# Recognizing the end of a helix on a RusA-family endodeoxyribonuclease

Where a helix gives way to a loop, backbone groups lose their regular hydrogen-bond partners and face water. A binder that covers them must compensate for the water it displaces while accommodating the side chains nearby. Here an antibody Fv meets such a site on a RusA-family endodeoxyribonuclease. All structures and binding effects are computational predictions, with no experimental measurements behind them.

Target sequence: MSYSLKLELKNNPVPYKRTTQRAKFVCKDYLKYLDFKKLLQIEFRKQNGISPNQAFDSKKQYEFSLKIGFNNKKHGDADNIVKAVLDALFENDKNVLKGKYEIVAFKKAFLDLEISQYDFKEGLSYEQ

Starting Fv: VH: EVQLVESGGGLVQPGGSLRLSCAASGFTISNSIIHWVRQAPGKGLEWVARINVDGGITNYADSVKGRFTISADTSKNTAYLQMNSLRAEDTAVYYCARDRSDKDSDGLGYWGQGTLVTVSS VL: DIQMTQSPSSLSASVGDRVTITCRASQDIEEYLAWYQQKPGKAPKLLIYSASNLQSGVPSRFSGSGSGTDFTLTISSLQPEDFATYYCQQDYNAPYTFGQGTKVEIK

A model of the two together, with the target as the first chain:
Amino acid sequence: MSYSLKLELKNNPVPYKRTTQRAKFVCKDYLKYLDFKKLLQIEFRKQNGISPNQAFDSKKQYEFSLKIGFNNKKHGDADNIVKAVLDALFENDKNVLKGKYEIVAFKKAFLDLEISQYDFKEGLSYEQ
Amino acid sequence: EVQLVESGGGLVQPGGSLRLSCAASGFTISNSIIHWVRQAPGKGLEWVARINVDGGITNYADSVKGRFTISADTSKNTAYLQMNSLRAEDTAVYYCARDRSDKDSDGLGYWGQGTLVTVSS
Amino acid sequence: DIQMTQSPSSLSASVGDRVTITCRASQDIEEYLAWYQQKPGKAPKLLIYSASNLQSGVPSRFSGSGSGTDFTLTISSLQPEDFATYYCQQDYNAPYTFGQGTKVEIK
Repeated sequence: MSYSLKLELKNNPVPYKRTTQRAKFVCKDYLKYLDFKKLLQIEFRKQNGISPNQAFDSKKQYEFSLKIGFNNKKHGDADNIVKAVLDALFENDKNVLKGKYEIVAFKKAFLDLEISQYDFKEGLSYEQ
Repeated sequence: EVQLVESGGGLVQPGGSLRLSCAASGFTISNSIIHWVRQAPGKGLEWVARINVDGGITNYADSVKGRFTISADTSKNTAYLQMNSLRAEDTAVYYCARDRSDKDSDGLGYWGQGTLVTVSS
Repeated sequence: DIQMTQSPSSLSASVGDRVTITCRASQDIEEYLAWYQQKPGKAPKLLIYSASNLQSGVPSRFSGSGSGTDFTLTISSLQPEDFATYYCQQDYNAPYTFGQGTKVEIK
């Protein structure tokens, strides 16, 4: 069982922003992050037919592969882009045990994500 | 003009198989999401299956999961519903439909005329 | 699965009447709700998408409202050609369930 998300973007992917109570009311960077997070969730549902919270079972583990494109030099760090994507799709990112990402273009803004279930080998389970 | 034409319906015995076709014209299905919706005689609409052709991503109603397979052949601009292990309750008119636009998944804007499947001993 | 409940199951009304049909979802579906009209022997026709947006070619007497779990289709002035069965459908999460339908009869 696997899911994908492919987005061609007009502007560079938006990096994860941590909030404080004050920042959520006045910080334009946080509001821009929330808009991007919502876009990811909407497009995931459109492309996969179900919302992320229905797609990803809190009792299962996942791995991902993410390709990132930027269209200009004003972009966030790739690891913060990864965090933004995972925050948008997973309620709890401890369910994501393995992943890779790469920057593959500097002339076109996009994301190309694949997520699949990660099966533990015997003896690697948290609880059993 | 966007058109969807179903074919392949007919009479089949319980446990049998049938493949429905949905021939598309006026658009290229490679960028589209195609659905099957069925309606038993005198009953309401029941969603059956969906394929996002651009990634081959499929979803199924629980009543058909494991028995039905939705697919697409972009070279023929045609979607299919392979129906196996058919039951009497699968008797219905089967419609294929497309989302309102190739960019938005927000309503079934185009429908075929339907093809009747009768499962009877 | 998300259950969709329409009310009423049927109604009779006169030409010119305002008709209201409701649809309730068993969970929050945001605005991912469509309305369809179906006449006997025909395929369904999309009227409203995303809860409130009128599909191209649909008369302006049709309107939709609501979000979350409660949704309404309104026909502001019923016409003879509006004799049909109306269905809501959620398209938030597969399986994309329909309501049971509302049959509108014109006196």

Numbering is sequential along each chain rather than following an antibody scheme. In the starting model, heavy-chain CDR-H2 hydrogen-bonds to the backbone of target Lys46, Gln47 and Asn48 at the helix end. Light-chain CDR-L3 follows the adjoining target loop, Gly49 to Ser51. Each trial makes one substitution in the parent sequence, the best design so far.

## Trial 1: Heavy-chain Ser105 to Phe

Heavy-chain Ser105, in CDR-H3, rests against target Lys46 and hydrogen-bonds through its own backbone to target Arg45. Phenylalanine here is predicted to be severely damaging, and serine stays. No reliable binding arrangement emerges, perhaps because the ring cannot fit where the backbone approaches so closely.

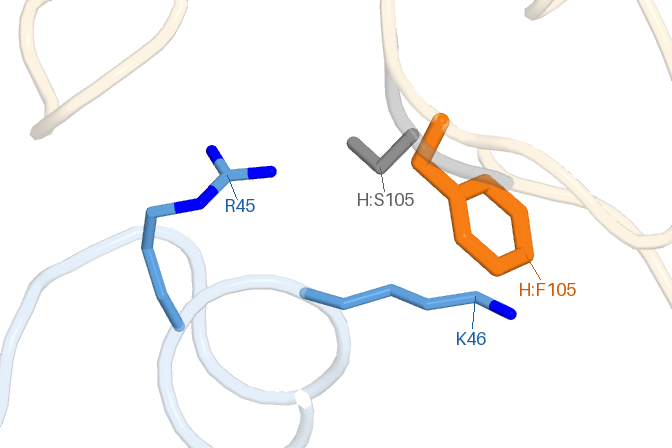
Heavy-chain Ser105 to Phe, overlaid on the parent pose, with the old side chain gray, the new one orange, and target Arg45 and Lys46 blue. Only one of the repeated predictions is pictured each time, with dashes for its possible hydrogen bonds; the text counts only contacts that most of the models share.

## Trial 2: Heavy-chain Asn52 to Gln

In CDR-H2, heavy-chain Asn52 hydrogen-bonds to the backbone of target Gln47. Glutamine keeps the amide and adds a methylene. The substitution is predicted to be strongly damaging and is dropped. The complex becomes uncertain, suggesting that the amide's reach matters as well as its chemistry.

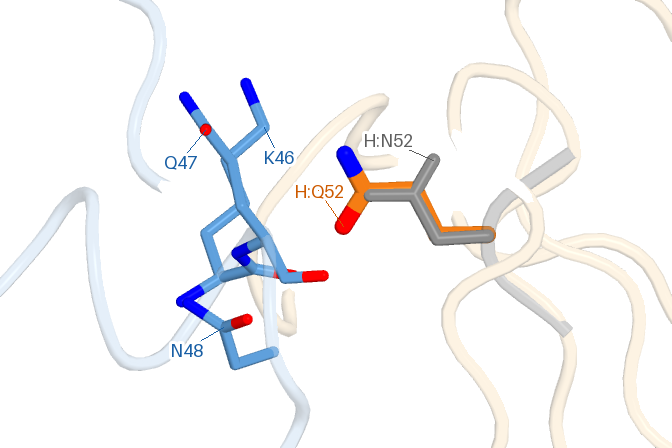
Heavy-chain Asn52 to Gln, overlaid on the parent pose beside target Lys46, Gln47 and Asn48.

## Trial 3: Heavy-chain Gly55 to Asn

Heavy-chain Gly55, also in CDR-H2, has no consistent contact with the target. Asparagine is predicted to be advantageous and enters the parent sequence. It hydrogen-bonds to the backbone of target Gln47, which probably helps by extending the polar contact around the helix end.

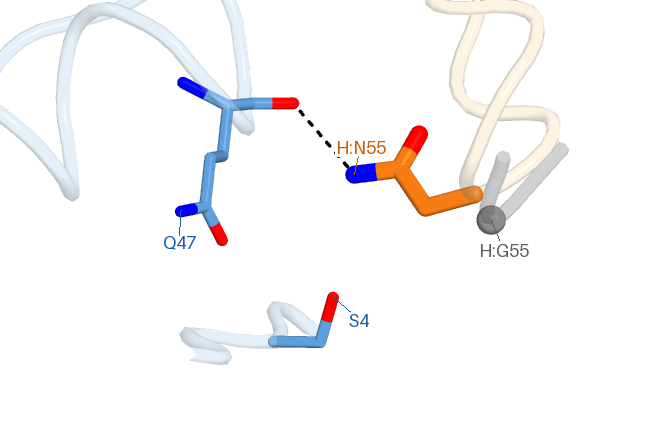
Heavy-chain Gly55 to Asn, with target Ser4 and Gln47.

## Trial 4: Heavy-chain Arg50 to Glu

Heavy-chain Arg50 in CDR-H2 donates a hydrogen bond to the backbone of target Lys46. Reversing its charge with glutamate is predicted to be severely damaging, so arginine remains. The Fv can no longer be placed with confidence. A likely reason is that glutamate is shorter and cannot donate to a backbone carbonyl.

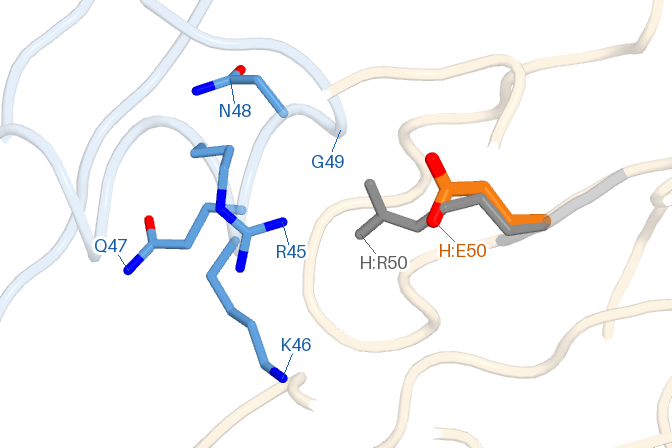
Heavy-chain Arg50 to Glu, overlaid on the parent pose near target Arg45 through Gly49.

## Trial 5: Light-chain Ala94 to Pro

Light-chain Ala94, in CDR-L3, uses its backbone to hydrogen-bond with target Gln54 and the backbone of target Gly49. Proline is predicted to be damaging and is not kept. It lies against target Ile50, but those hydrogen bonds disappear. Proline lacks a backbone NH and restricts the loop's shape, and its nonpolar contact apparently does not repay the loss.

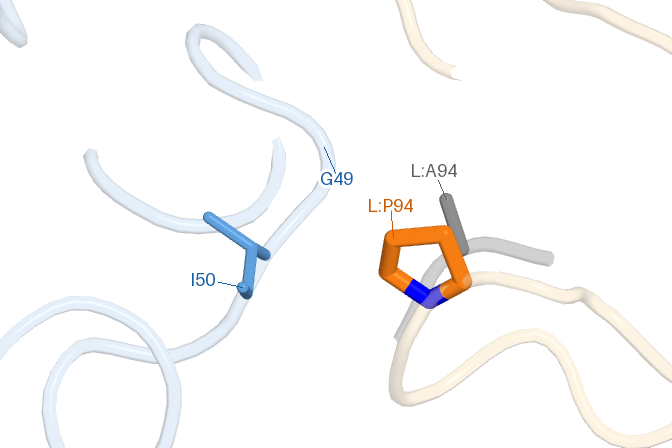
Light-chain Ala94 to Pro, with target Gly49 and Ile50.

## Trial 6: Heavy-chain Asn55 to Asp

The recently introduced heavy-chain Asn55 bonds to the backbone of target Gln47. Aspartate has nearly the same shape, with a negative charge. This exchange is predicted to be strongly damaging, and asparagine stays. The variant yields no dependable complex, plausibly because a hydrogen-bond donor has become a carboxylate facing a carbonyl oxygen.

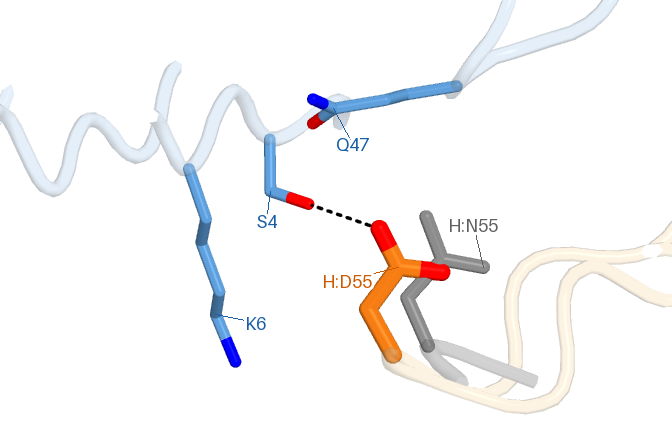
Heavy-chain Asn55 to Asp, with target Ser4, Lys6 and Gln47.

## Trial 7: Light-chain Asn93 to Trp

Light-chain Asn93 in CDR-L3 touches target Ile50 and Gln54, and hydrogen-bonds to Gln54 and to both the backbone and side chain of target Ser51. Tryptophan is predicted to be severely damaging, leaving the parent sequence unchanged. No convincing pose is found. The bulky indole probably cannot reproduce the compact amide's network.

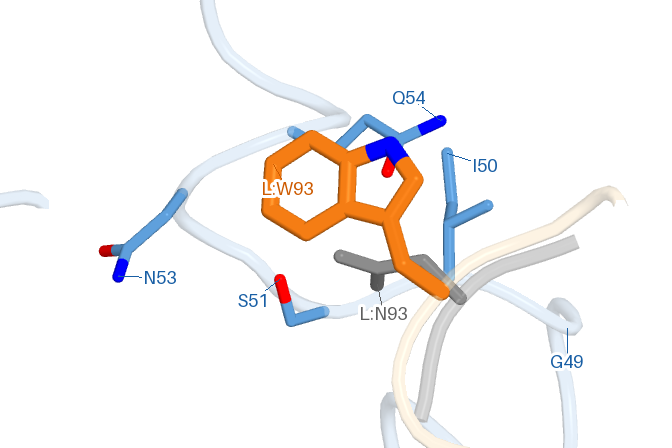
Light-chain Asn93 to Trp, overlaid on the parent pose near target Ile50, Ser51 and Gln54.

## Trial 8: Heavy-chain Asn59 to Glu

Heavy-chain Asn59 in CDR-H2 hydrogen-bonds to the backbone of target Asn48. Predicted to be strongly damaging, the change to glutamate is discarded. The binding geometry is unresolved. Added length, negative charge and loss of a donor could each contribute, and this trial cannot separate them.

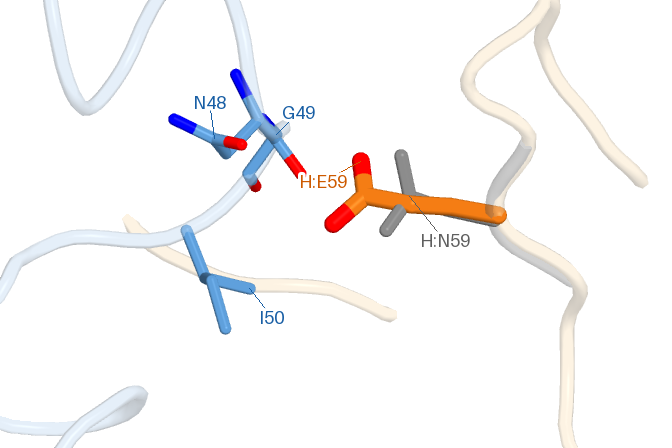
Heavy-chain Asn59 to Glu, overlaid on the parent pose beside target Asn48, Gly49 and Ile50.

## Trial 9: Light-chain Ala94 to His

Light-chain Ala94, whose backbone bonds to target Gly49 and Gln54, now becomes histidine. The substitution is predicted to be severely damaging, and alanine is retained. No trustworthy pose results. Histidine keeps the backbone NH that proline lacks, so limited room for a side chain may also constrain this position.

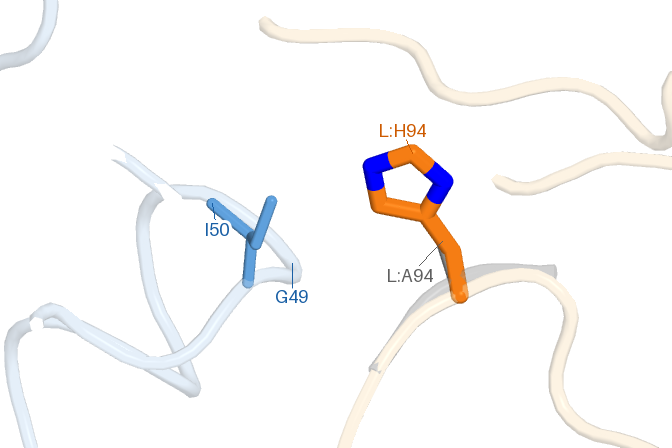
Light-chain Ala94 to His, with target Gly49 and Ile50.

## Trial 10: Light-chain Asn93 to Tyr

Tyrosine brings a ring and a hydroxyl to the place where light-chain Asn93 meets target Ile50, Ser51 and Gln54. It is predicted to be strongly damaging, so asparagine remains. As with tryptophan, the Fv's placement is uncertain. A hydroxyl at the far end of a ring is probably poorly positioned to replace the short amide.

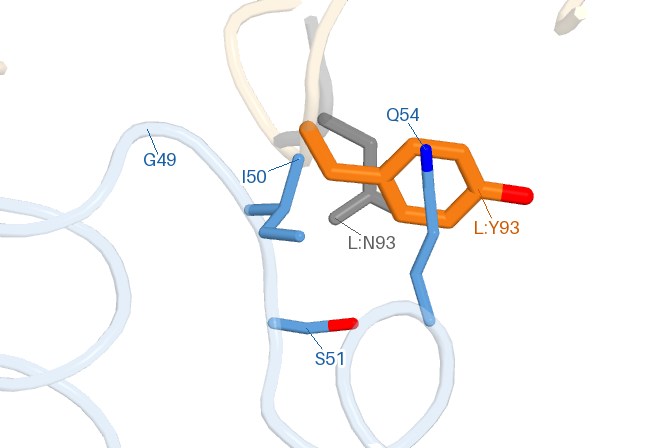
Light-chain Asn93 to Tyr, overlaid on the parent pose near target Gly49, Ile50, Ser51 and Gln54.

## Trial 11: Heavy-chain Asp54 to Gly

Heavy-chain Asp54 sits in CDR-H2 without a persistent target contact. Trimming it to glycine is predicted to be advantageous, and the substitution joins Asn55 in the parent sequence. Glycine makes no lasting contact either, so direct contacts do not explain the gain. Removing a negative charge near the helix end, or letting the loop turn more easily, might help.

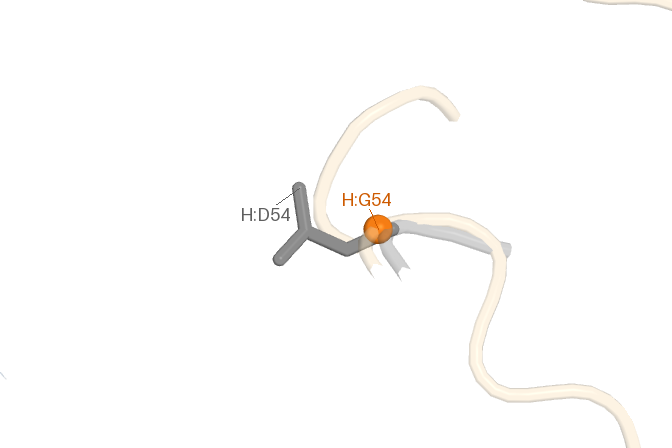
Heavy-chain Asp54 to Gly, with no target residue near enough to be drawn.

## Trial 12: Heavy-chain Arg50 to His

Heavy-chain Arg50, still bonded to the backbone of target Lys46, is replaced by the shorter histidine. This is predicted to be severely damaging and is not carried forward. Histidine only grazes target Gly49. Hydrogen bonds also vanish between heavy-chain Asn59 and target Asn48, light-chain Asn93 and the target Ser51 side chain, and light-chain Tyr96 and target Gly49.

Meanwhile, light-chain Glu30 gains a hydrogen bond to target Asn53, and target Lys38 gains a salt bridge with light-chain Glu31 and a hydrogen bond with light-chain Tyr32. The Fv appears to shift toward CDR-L1. Together with the glutamate result, this suggests that arginine's long reach as a donor helps seat the whole interface.

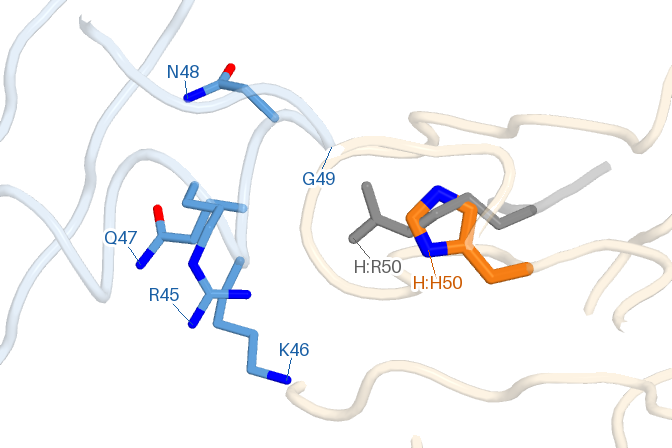
Heavy-chain Arg50 to His, with target Arg45 through Gly49.

## Trial 13: Light-chain Tyr32 to Leu

Light-chain Tyr32, in CDR-L1, lies against target Arg45. Leucine is predicted to be damaging, and tyrosine stays. Leucine still touches Arg45, so the difference may lie in the quality of the contact: an aromatic ring offers arginine a flat surface and possible cation–π attraction.

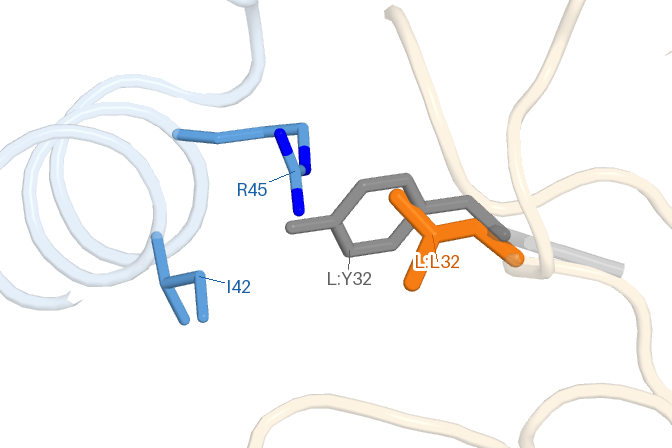
Light-chain Tyr32 to Leu, with target Ile42 and Arg45.

## Trial 14: Light-chain Tyr32 to Ile

Beta-branched isoleucine next replaces light-chain Tyr32 against target Arg45. The parent sequence is retained, because this too is predicted to be damaging. Contact with Arg45 persists, while light-chain Asn93 loses touch with target Ile50. Both aliphatic variants are consistent with a preference for tyrosine's ring, although neither separates the ring from its hydroxyl.

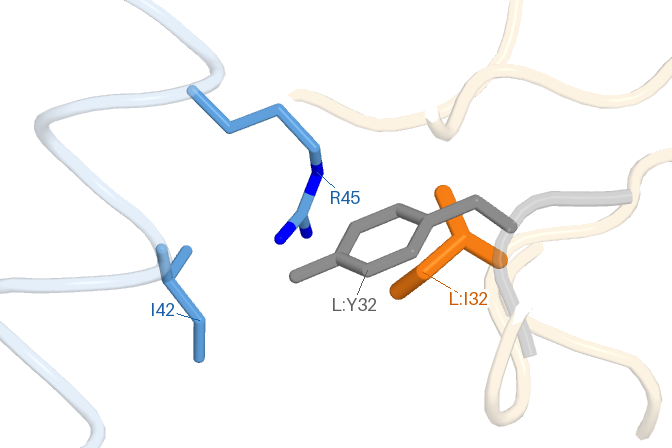
Light-chain Tyr32 to Ile, with target Ile42 and Arg45.

## The resulting design

The best design comes from trial 11 and carries heavy-chain Asp54 to Gly and Gly55 to Asn. Together they are predicted to be strongly advantageous over the start, although confidence in the modelled interface is only moderate. In this model, heavy-chain Ile33 rests against target Lys46, and heavy-chain Ser105 no longer makes a consistent contact.

Final Fv: VH: EVQLVESGGGLVQPGGSLRLSCAASGFTISNSIIHWVRQAPGKGLEWVARINVGNGITNYADSVKGRFTISADTSKNTAYLQMNSLRAEDTAVYYCARDRSDKDSDGLGYWGQGTLVTVSS VL: DIQMTQSPSSLSASVGDRVTITCRASQDIEEYLAWYQQKPGKAPKLLIYSASNLQSGVPSRFSGSGSGTDFTLTISSLQPEDFATYYCQQDYNAPYTFGQGTKVEIK

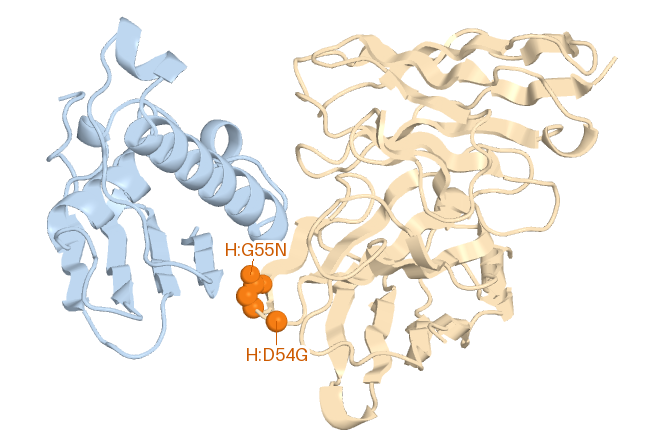
The whole final complex, with the target pale blue, the Fv pale orange, and the substitutions at heavy-chain positions 54 and 55 as orange spheres.

## What this target wants from a binder

The predictions favor well-placed hydrogen-bond donors along the target backbone from Lys46 to Ser51. On the heavy chain, that means a long arginine at 50 and short, neutral amides at 52, 55 and 59, with glycine preferred over aspartate at 54. On the light chain, they favor a compact amide at 93, a small residue with a backbone NH at 94, and tyrosine at 32 against target Arg45. Light-chain Tyr96 bonds to target Gly49 and light-chain Glu30 pairs with target Lys38, though neither is tested by substitution.

The predictions argue against acidic residues at heavy-chain 50, 55 and 59, and against shortening heavy-chain Arg50 or lengthening Asn52. They also disfavor bulky rings at heavy-chain 105 and light-chain 93 and 94, proline at light-chain 94, and branched aliphatic residues at light-chain 32.